A binder for this site has to cover greasy side chains while getting along with the charged ones around them. The target was the activation domain of vitamin B12-dependent methionine synthase from Lactonifactor, where exposed helical leucines lie among lysines, glutamates and aspartates.

Target sequence: MIVELVKTITAFDFTLEKERVFRTAECYPGMPSYKKAETIYPEIVQGLRNAVSPCAWICFGKTHWYCLLTLGSGAEPYVVSCAKDTLLKGLLADKAAEELLFSMDSTVAAAVKAECRRREVGIKRRLEAPEQLPWKAQQIILKKIEKNQHTGVTVSGSYVFHPPRSMGYILELTHKQDCFAAVHDCSTCKNKECLRRNGRQPLSGPQVQAAEKPD

The starting design was a 71-residue helical minibinder: MSREERIRRLRRYLEYFRQNNDDDSYFLLSFALSMLERGDVSFDEFKGQIRRLEDEGFSPEAVREILEIFE

Computed backbone of the complex, before any changes:
């Protein structure tokens, strides 16, 4: 027993909430683009669903579990094609793809919870780059998962996942079985202006001096 | 002018929109610039995207000023 088990997940039941996508695109009622955005949004959702090939992996190590999620290689070309149509369509597709990627968390968390029950452990912390891990941890995550398989995901010399609609994180175990900190916790995130925070409205822009127009 | 210098000039112009509370222009230009920076589009494709913004009600003066960065 020397190889850490890797679970592969390919079945995802996506629920893509328009309100969350529009919030991250800062597309609110009353803005000039809002009506057009509502009109094109259903087409974007359908096109994106047809373009993604979602997959996740969990490597069950002794003290840490390693998670890698991807929408697959088709998501970014779809977003680019939308942007070549109009920039508004591209922006909405970009934010919808981000929401789809983050929505995979609930499915992965359910699999993590099931394995926690089997092993009688809990999850102490979720560790993400750059907040809790250096960017080079992306290579460590991929290496752990690919010991005995290929994922189709790679990491560049600048520690960026390819395909770009991918993310990785590490779960730290604990003996406290009732502890389950496996999902992203906005209270520990350094990005206080993140539009994905629960219930938060976009903050007013930073206080900056009025800039002169570029040359 | 180098690719990096053109991107820096575009970033300064982007900050101008933010400071003047032109949110639609800010977010659309920011998205277009991110695509250019990643290499998803060429400079020629980027310019085409910017020019089409006039058809979406984007200020013709702003479009012209942005495109002049490439001249």

Its second helix laid Leu28, Phe31 and Ala32 against a target patch that included Leu87, Leu88 and Leu91, while its third helix added polar contacts. All structures and outcomes here came from computation, with none measured in an experiment. Each design was made by mutating the best binder so far, called the reference, and was compared with it.

Phe31Trp with Arg52Lys scored about level with the starting design. In the binder, Phe31 had rested against the target's Ala83, Gly90, Leu91 and Asp94, and Arg52 had hydrogen-bonded to the target backbone at Lys84. The substitutions preserved aromatic character and positive charge, but the mutant could not be placed reliably, and neither was kept.

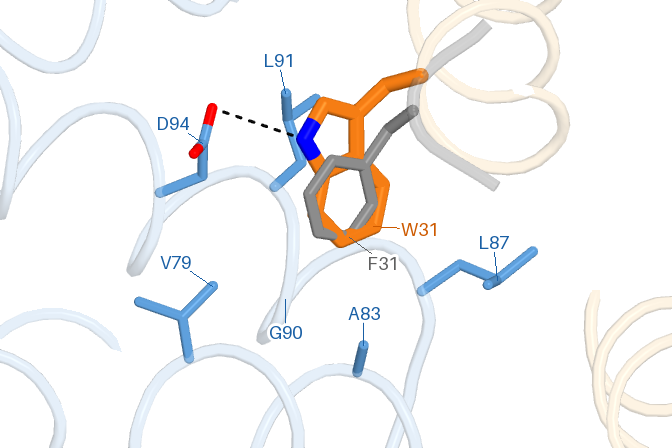
Phe31Trp by the target's Ala83, Gly90, Leu91 and Asp94, with the old side chain gray, the new one orange and target residues blue. These views use one predicted model apiece and draw its polar contacts as dashes; the discussion ignores those that don't recur across predictions.

Predicted affinity increased with Gln19Val, Asp23Leu and Val41Met. In the first helix, Val19 gave up glutamine's contact with the target's Val208 and Ala211. Leu23, in the second, only grazed target Met31, as aspartate had, while Met41 newly brushed target Ala83 and Leu87 from a loop. Extra nonpolar surface at the edges may have helped, though such light contacts explained little. This became the reference.

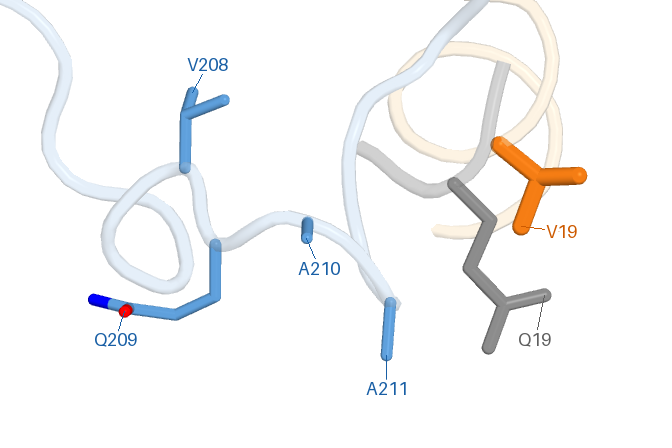
Gln19Val beside target residues Val208 to Ala211.

The pair Leu23Val and Gln49Asn was predicted to be damaging. From the third helix, Gln49 had hydrogen-bonded to the target backbone at Ala83 and Lys84 and leaned on Leu87. Asparagine offers the same amide with less reach, a possible cause, but valine also shortened position 23 and no dependable binding geometry emerged.

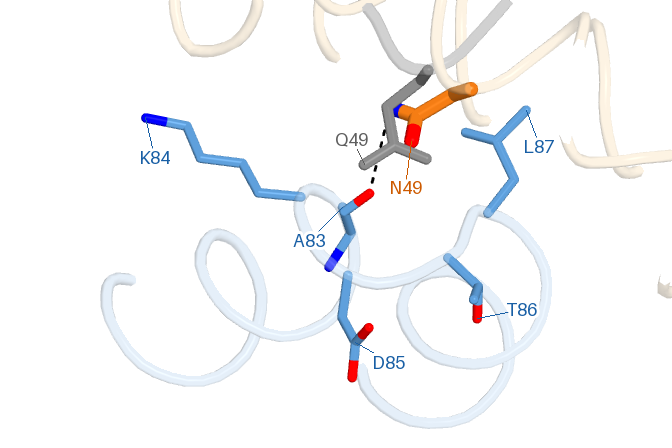
Gln49Asn and the target stretch from Ala83 to Leu87.

Asp40Gln and Gln49Leu together were predicted to be tolerated. The binder's loop residue Asp40 had sat near a like charge, target Glu76, with which glutamine now formed a hydrogen bond. Leu49 traded backbone hydrogen bonds for packing against target Ala83, Lys84 and Leu87, and the binder shifted. Gains and losses may have cancelled, and the reference stood.

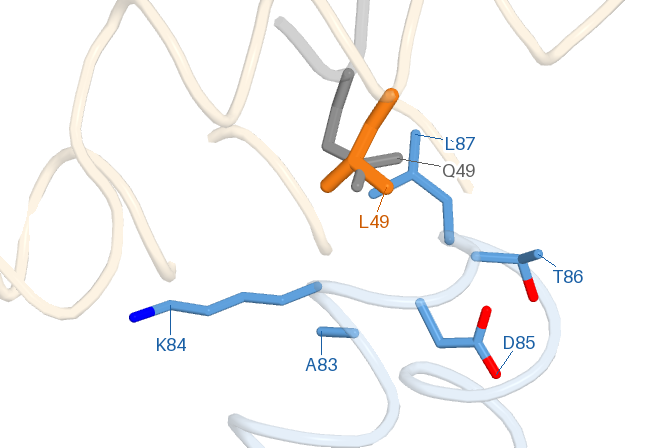
Gln49Leu alongside the target's Ala83, Lys84 and Leu87.

On its own, Met35Phe decreased predicted affinity. Met35, in the second helix, had touched the target's Val80. A rigid ring may fit poorly where a flexible chain had served, although the mutant's position was too uncertain to show a clash.

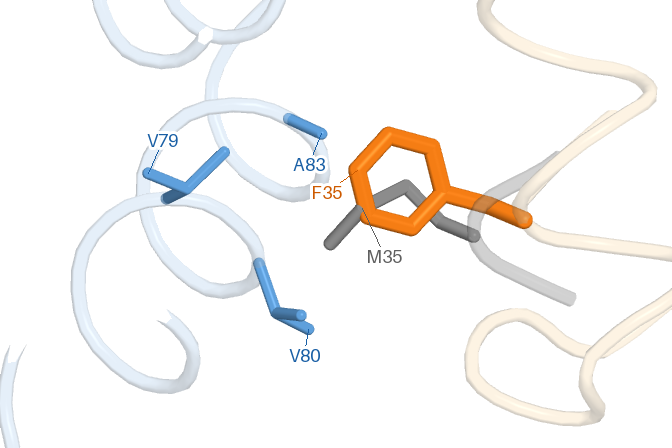
Met35Phe near the target's Val79, Val80 and Ala83.

A design combining Leu28Gly, Ser34Lys and Arg52Gly scored far below the reference. The binder's Leu28 had nestled against target Leu87 and Leu88, Arg52 had bonded to the target backbone at Lys84 and Asp85, and Ser34 had lacked a lasting partner. Glycine removes a side chain and tends to destabilize helices, making both glycines plausible culprits, but there was no trustworthy model of the complex to check.

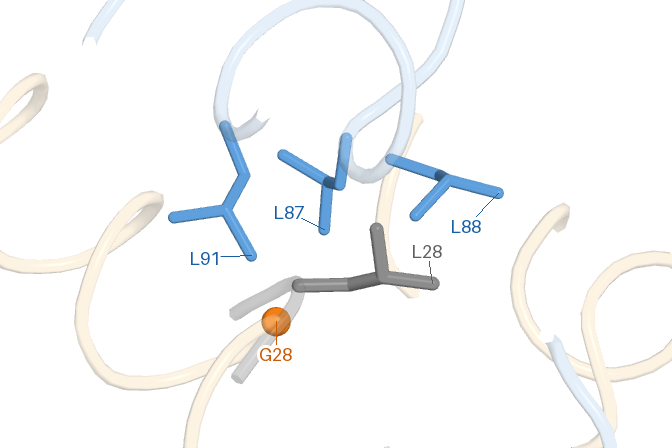
Leu28Gly opposite the target's Leu87, Leu88 and Leu91.

The charge reversal Glu45Lys was predicted to be damaging. Glu45, in the third helix, had formed a salt bridge with the target's Lys84. The new arrangement was unresolved, but replacing that attraction with repulsion was the likely cause.

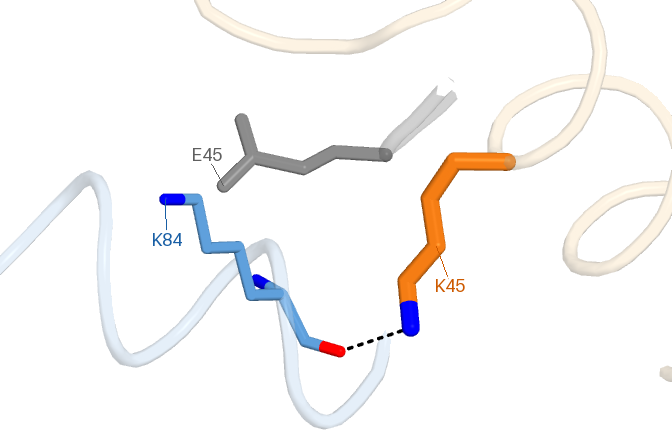
Glu45Lys with the target's Lys84.

With Phe27Lys, predicted affinity increased greatly. The ring, on the second helix, had simply lain against target Glu26. Lysine kept that contact, extended to target Met31 and Leu91, and hydrogen-bonded to the target's Ser33 and Glu26 backbone. The binder's Asp24 also gained hydrogen bonds to Ser33. A hydrocarbon stem with a charged tip apparently suited this border between greasy and polar surface, and the design took over as the reference.

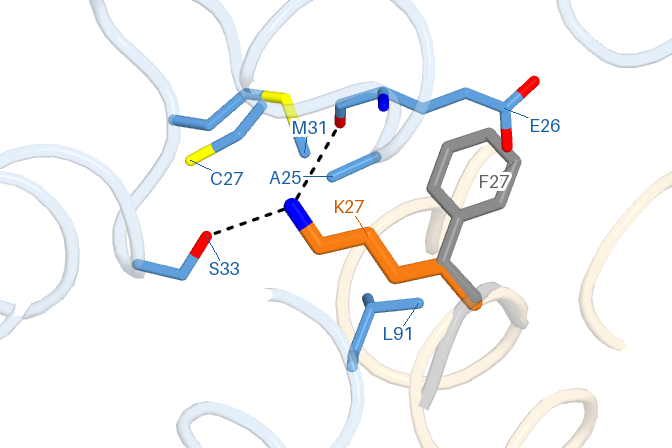
Phe27Lys among the target's Glu26, Met31, Ser33 and Leu91.

Leu23Phe plus Glu56Ile left predicted affinity essentially unchanged. Position 23 exchanged the target's Tyr28 and Met31 for its Pro206. In the third helix, Ile56 lost glutamate's salt bridge to target Lys36 and only skimmed Pro32. The bridge seemed dispensable in this combination, but neither mutation was carried forward.

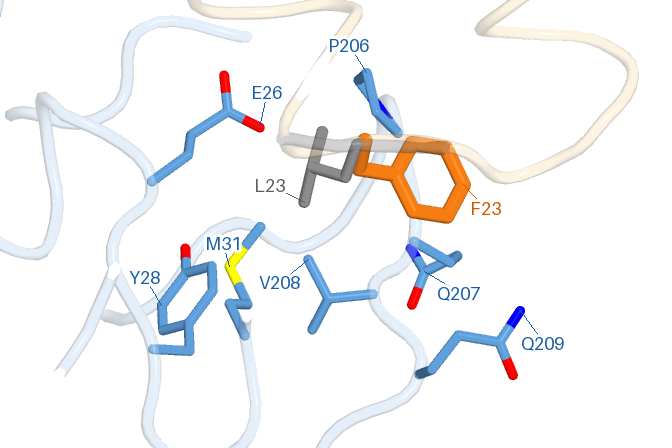
Leu23Phe with the target's Tyr28, Met31 and Pro206.

Asp24Leu was predicted to be advantageous. Leucine gave up aspartate's hydrogen bonds to target Ser33 and settled against target Met31. Along the same binder helix, Leu28 gained contact with target Leu91 and Phe31 with target Val79, while Lys27 lost its hydrogen bonds and approached target Lys95. Better nonpolar packing probably outweighed these polar costs, and this became the new reference.

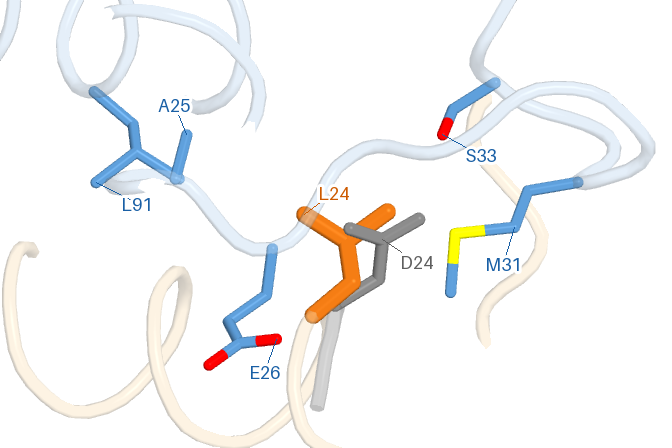
Asp24Leu near the target's Met31 and Ser33, with the old binder overlaid on the new pose.

Together, Arg18Glu, Leu28Met and Glu54Leu scored below the reference. Met28 kept leucine's contacts with target Leu87 and Leu91 and added Leu88, while binder positions 18 and 54 had no consistent target contact before or after. The binder's Tyr13 left target Pro214, but the contacts offered no clear explanation for the decline.

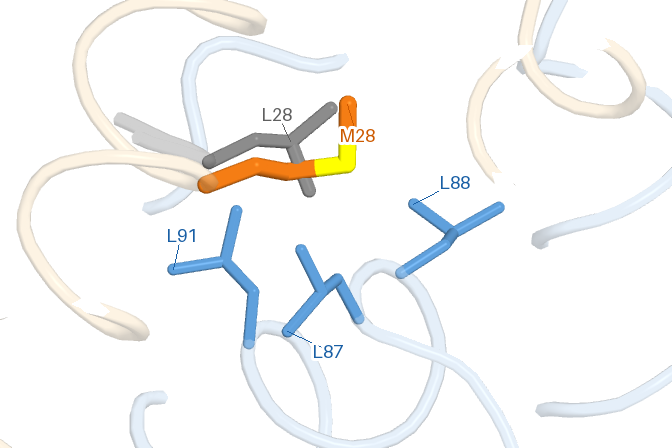
Leu28Met facing the target's Leu87, Leu88 and Leu91.

Predicted affinity decreased with Tyr13Phe, Lys27Gln and Glu45Arg. Phe13, in the first helix, lost tyrosine's contact with target Pro214. Gln27 still lay against target Glu26 and Leu91, now without a charge, and Arg45 hardly reached target Lys84. The broken salt bridge was a reasonable suspect, given Glu45Lys, though any of the mutations could have contributed.

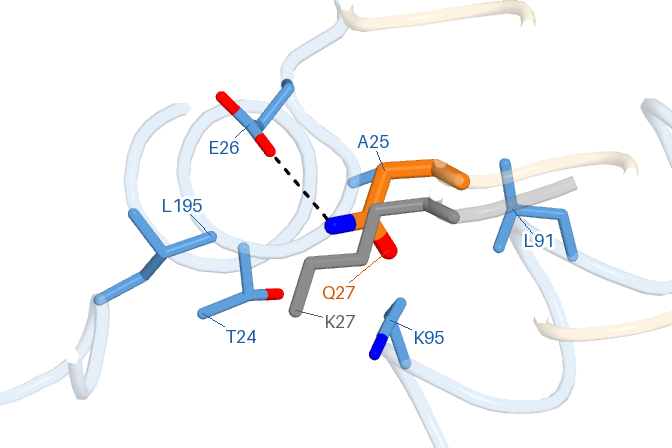
Lys27Gln amid the target's Ala25, Glu26, Leu91 and Lys95.

Leu33Ala with Ser34Lys scored above the reference and replaced it. Binder position 33 had no persistent target contact in either form. Next to it on the second helix, Lys34 reached where serine had not, forming a salt bridge with target Asp94 despite the nearby positive charge of target Arg165. That bridge was the likeliest benefit, although alanine's share could not be separated. Lys34's success here also pointed toward the glycines as the earlier problem.

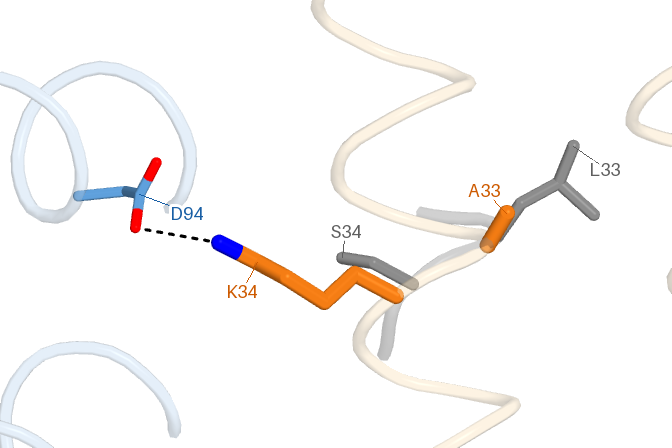
Ser34Lys and Leu33Ala, drawn with the target's Asp94.

The combination of Leu23Glu and Glu45Gln was predicted to be damaging. Leu23 had by now come to rest on target Glu26, so glutamate brought like charges together. Neutral Gln45 lost the salt bridge to target Lys84. Both changes looked electrostatically costly, and a new bridge from the binder's Lys27 to Glu26 evidently did not compensate.

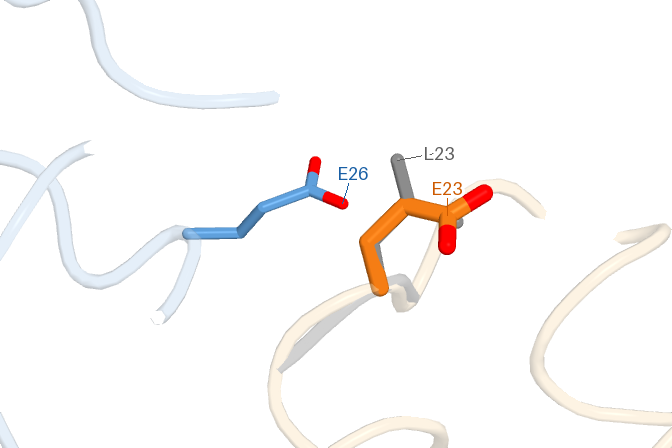
Leu23Glu beside the target's Glu26, with the old binder superimposed on the new pose.

Leu28Met, Phe43Val and Glu71Ala were predicted to be tolerated as a group. Met28 met the same target leucines as Leu28, while binder positions 43 and 71 remained without regular target contacts. The binder shifted, its Met41 gaining target Lys84 and its Phe31 losing target Ala83 and Leu91. Methionine seemed an adequate substitute here, but the reference was retained.

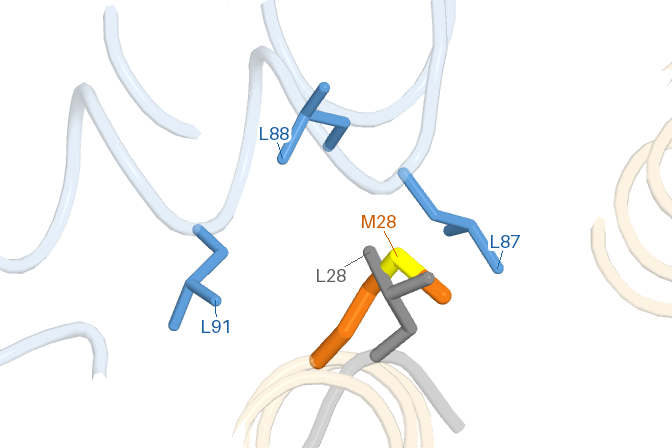
Leu28Met against the target's Leu87, Leu88 and Leu91.

The best design overall carried Gln19Val, Asp23Leu, Asp24Leu, Phe27Lys, Leu33Ala, Ser34Lys and Val41Met. It scored far above the start, with a confidently predicted interface.

Final sequence: MSREERIRRLRRYLEYFRVNNDLLSYKLLSFAAKMLERGDMSFDEFKGQIRRLEDEGFSPEAVREILEIFE

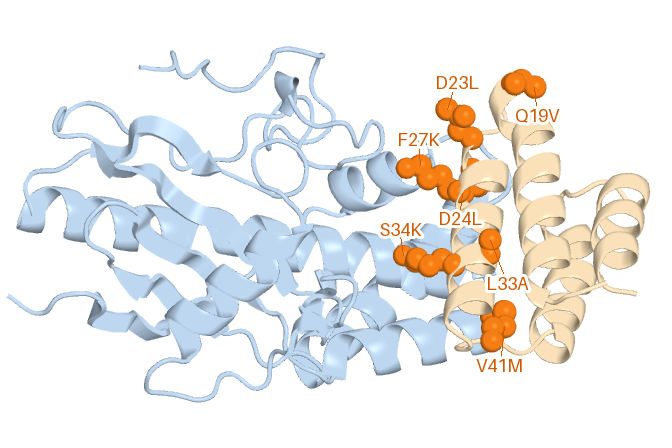
The final complex, with the target pale blue, the binder pale orange and side chains that differ from the start as orange spheres.

For this target, the predictions favored a nonpolar center, with binder Leu28, Phe31 and Ala32 covering the patch around target Leu87 and Leu91, and Leu24 meeting target Met31. At the border they favored lysine at binder position 27, whose stem spanned target Glu26 and Leu91. Around that center, the best design paired its Glu45 with target Lys84 and, on less direct evidence, its Lys34 with Asp94 and Arg38 with Glu76. Its Gln49 and Arg52 bonded to the target backbone around Asp85, though some substitutions there were tolerated.

The predictions argued most directly against phenylalanine at binder position 35 and lysine at 45, and every design that gave up Glu45 scored lower. Glycine at 28 or 52, asparagine at 49 and glutamate at 23 also looked worth avoiding, although each was tested only alongside other mutations.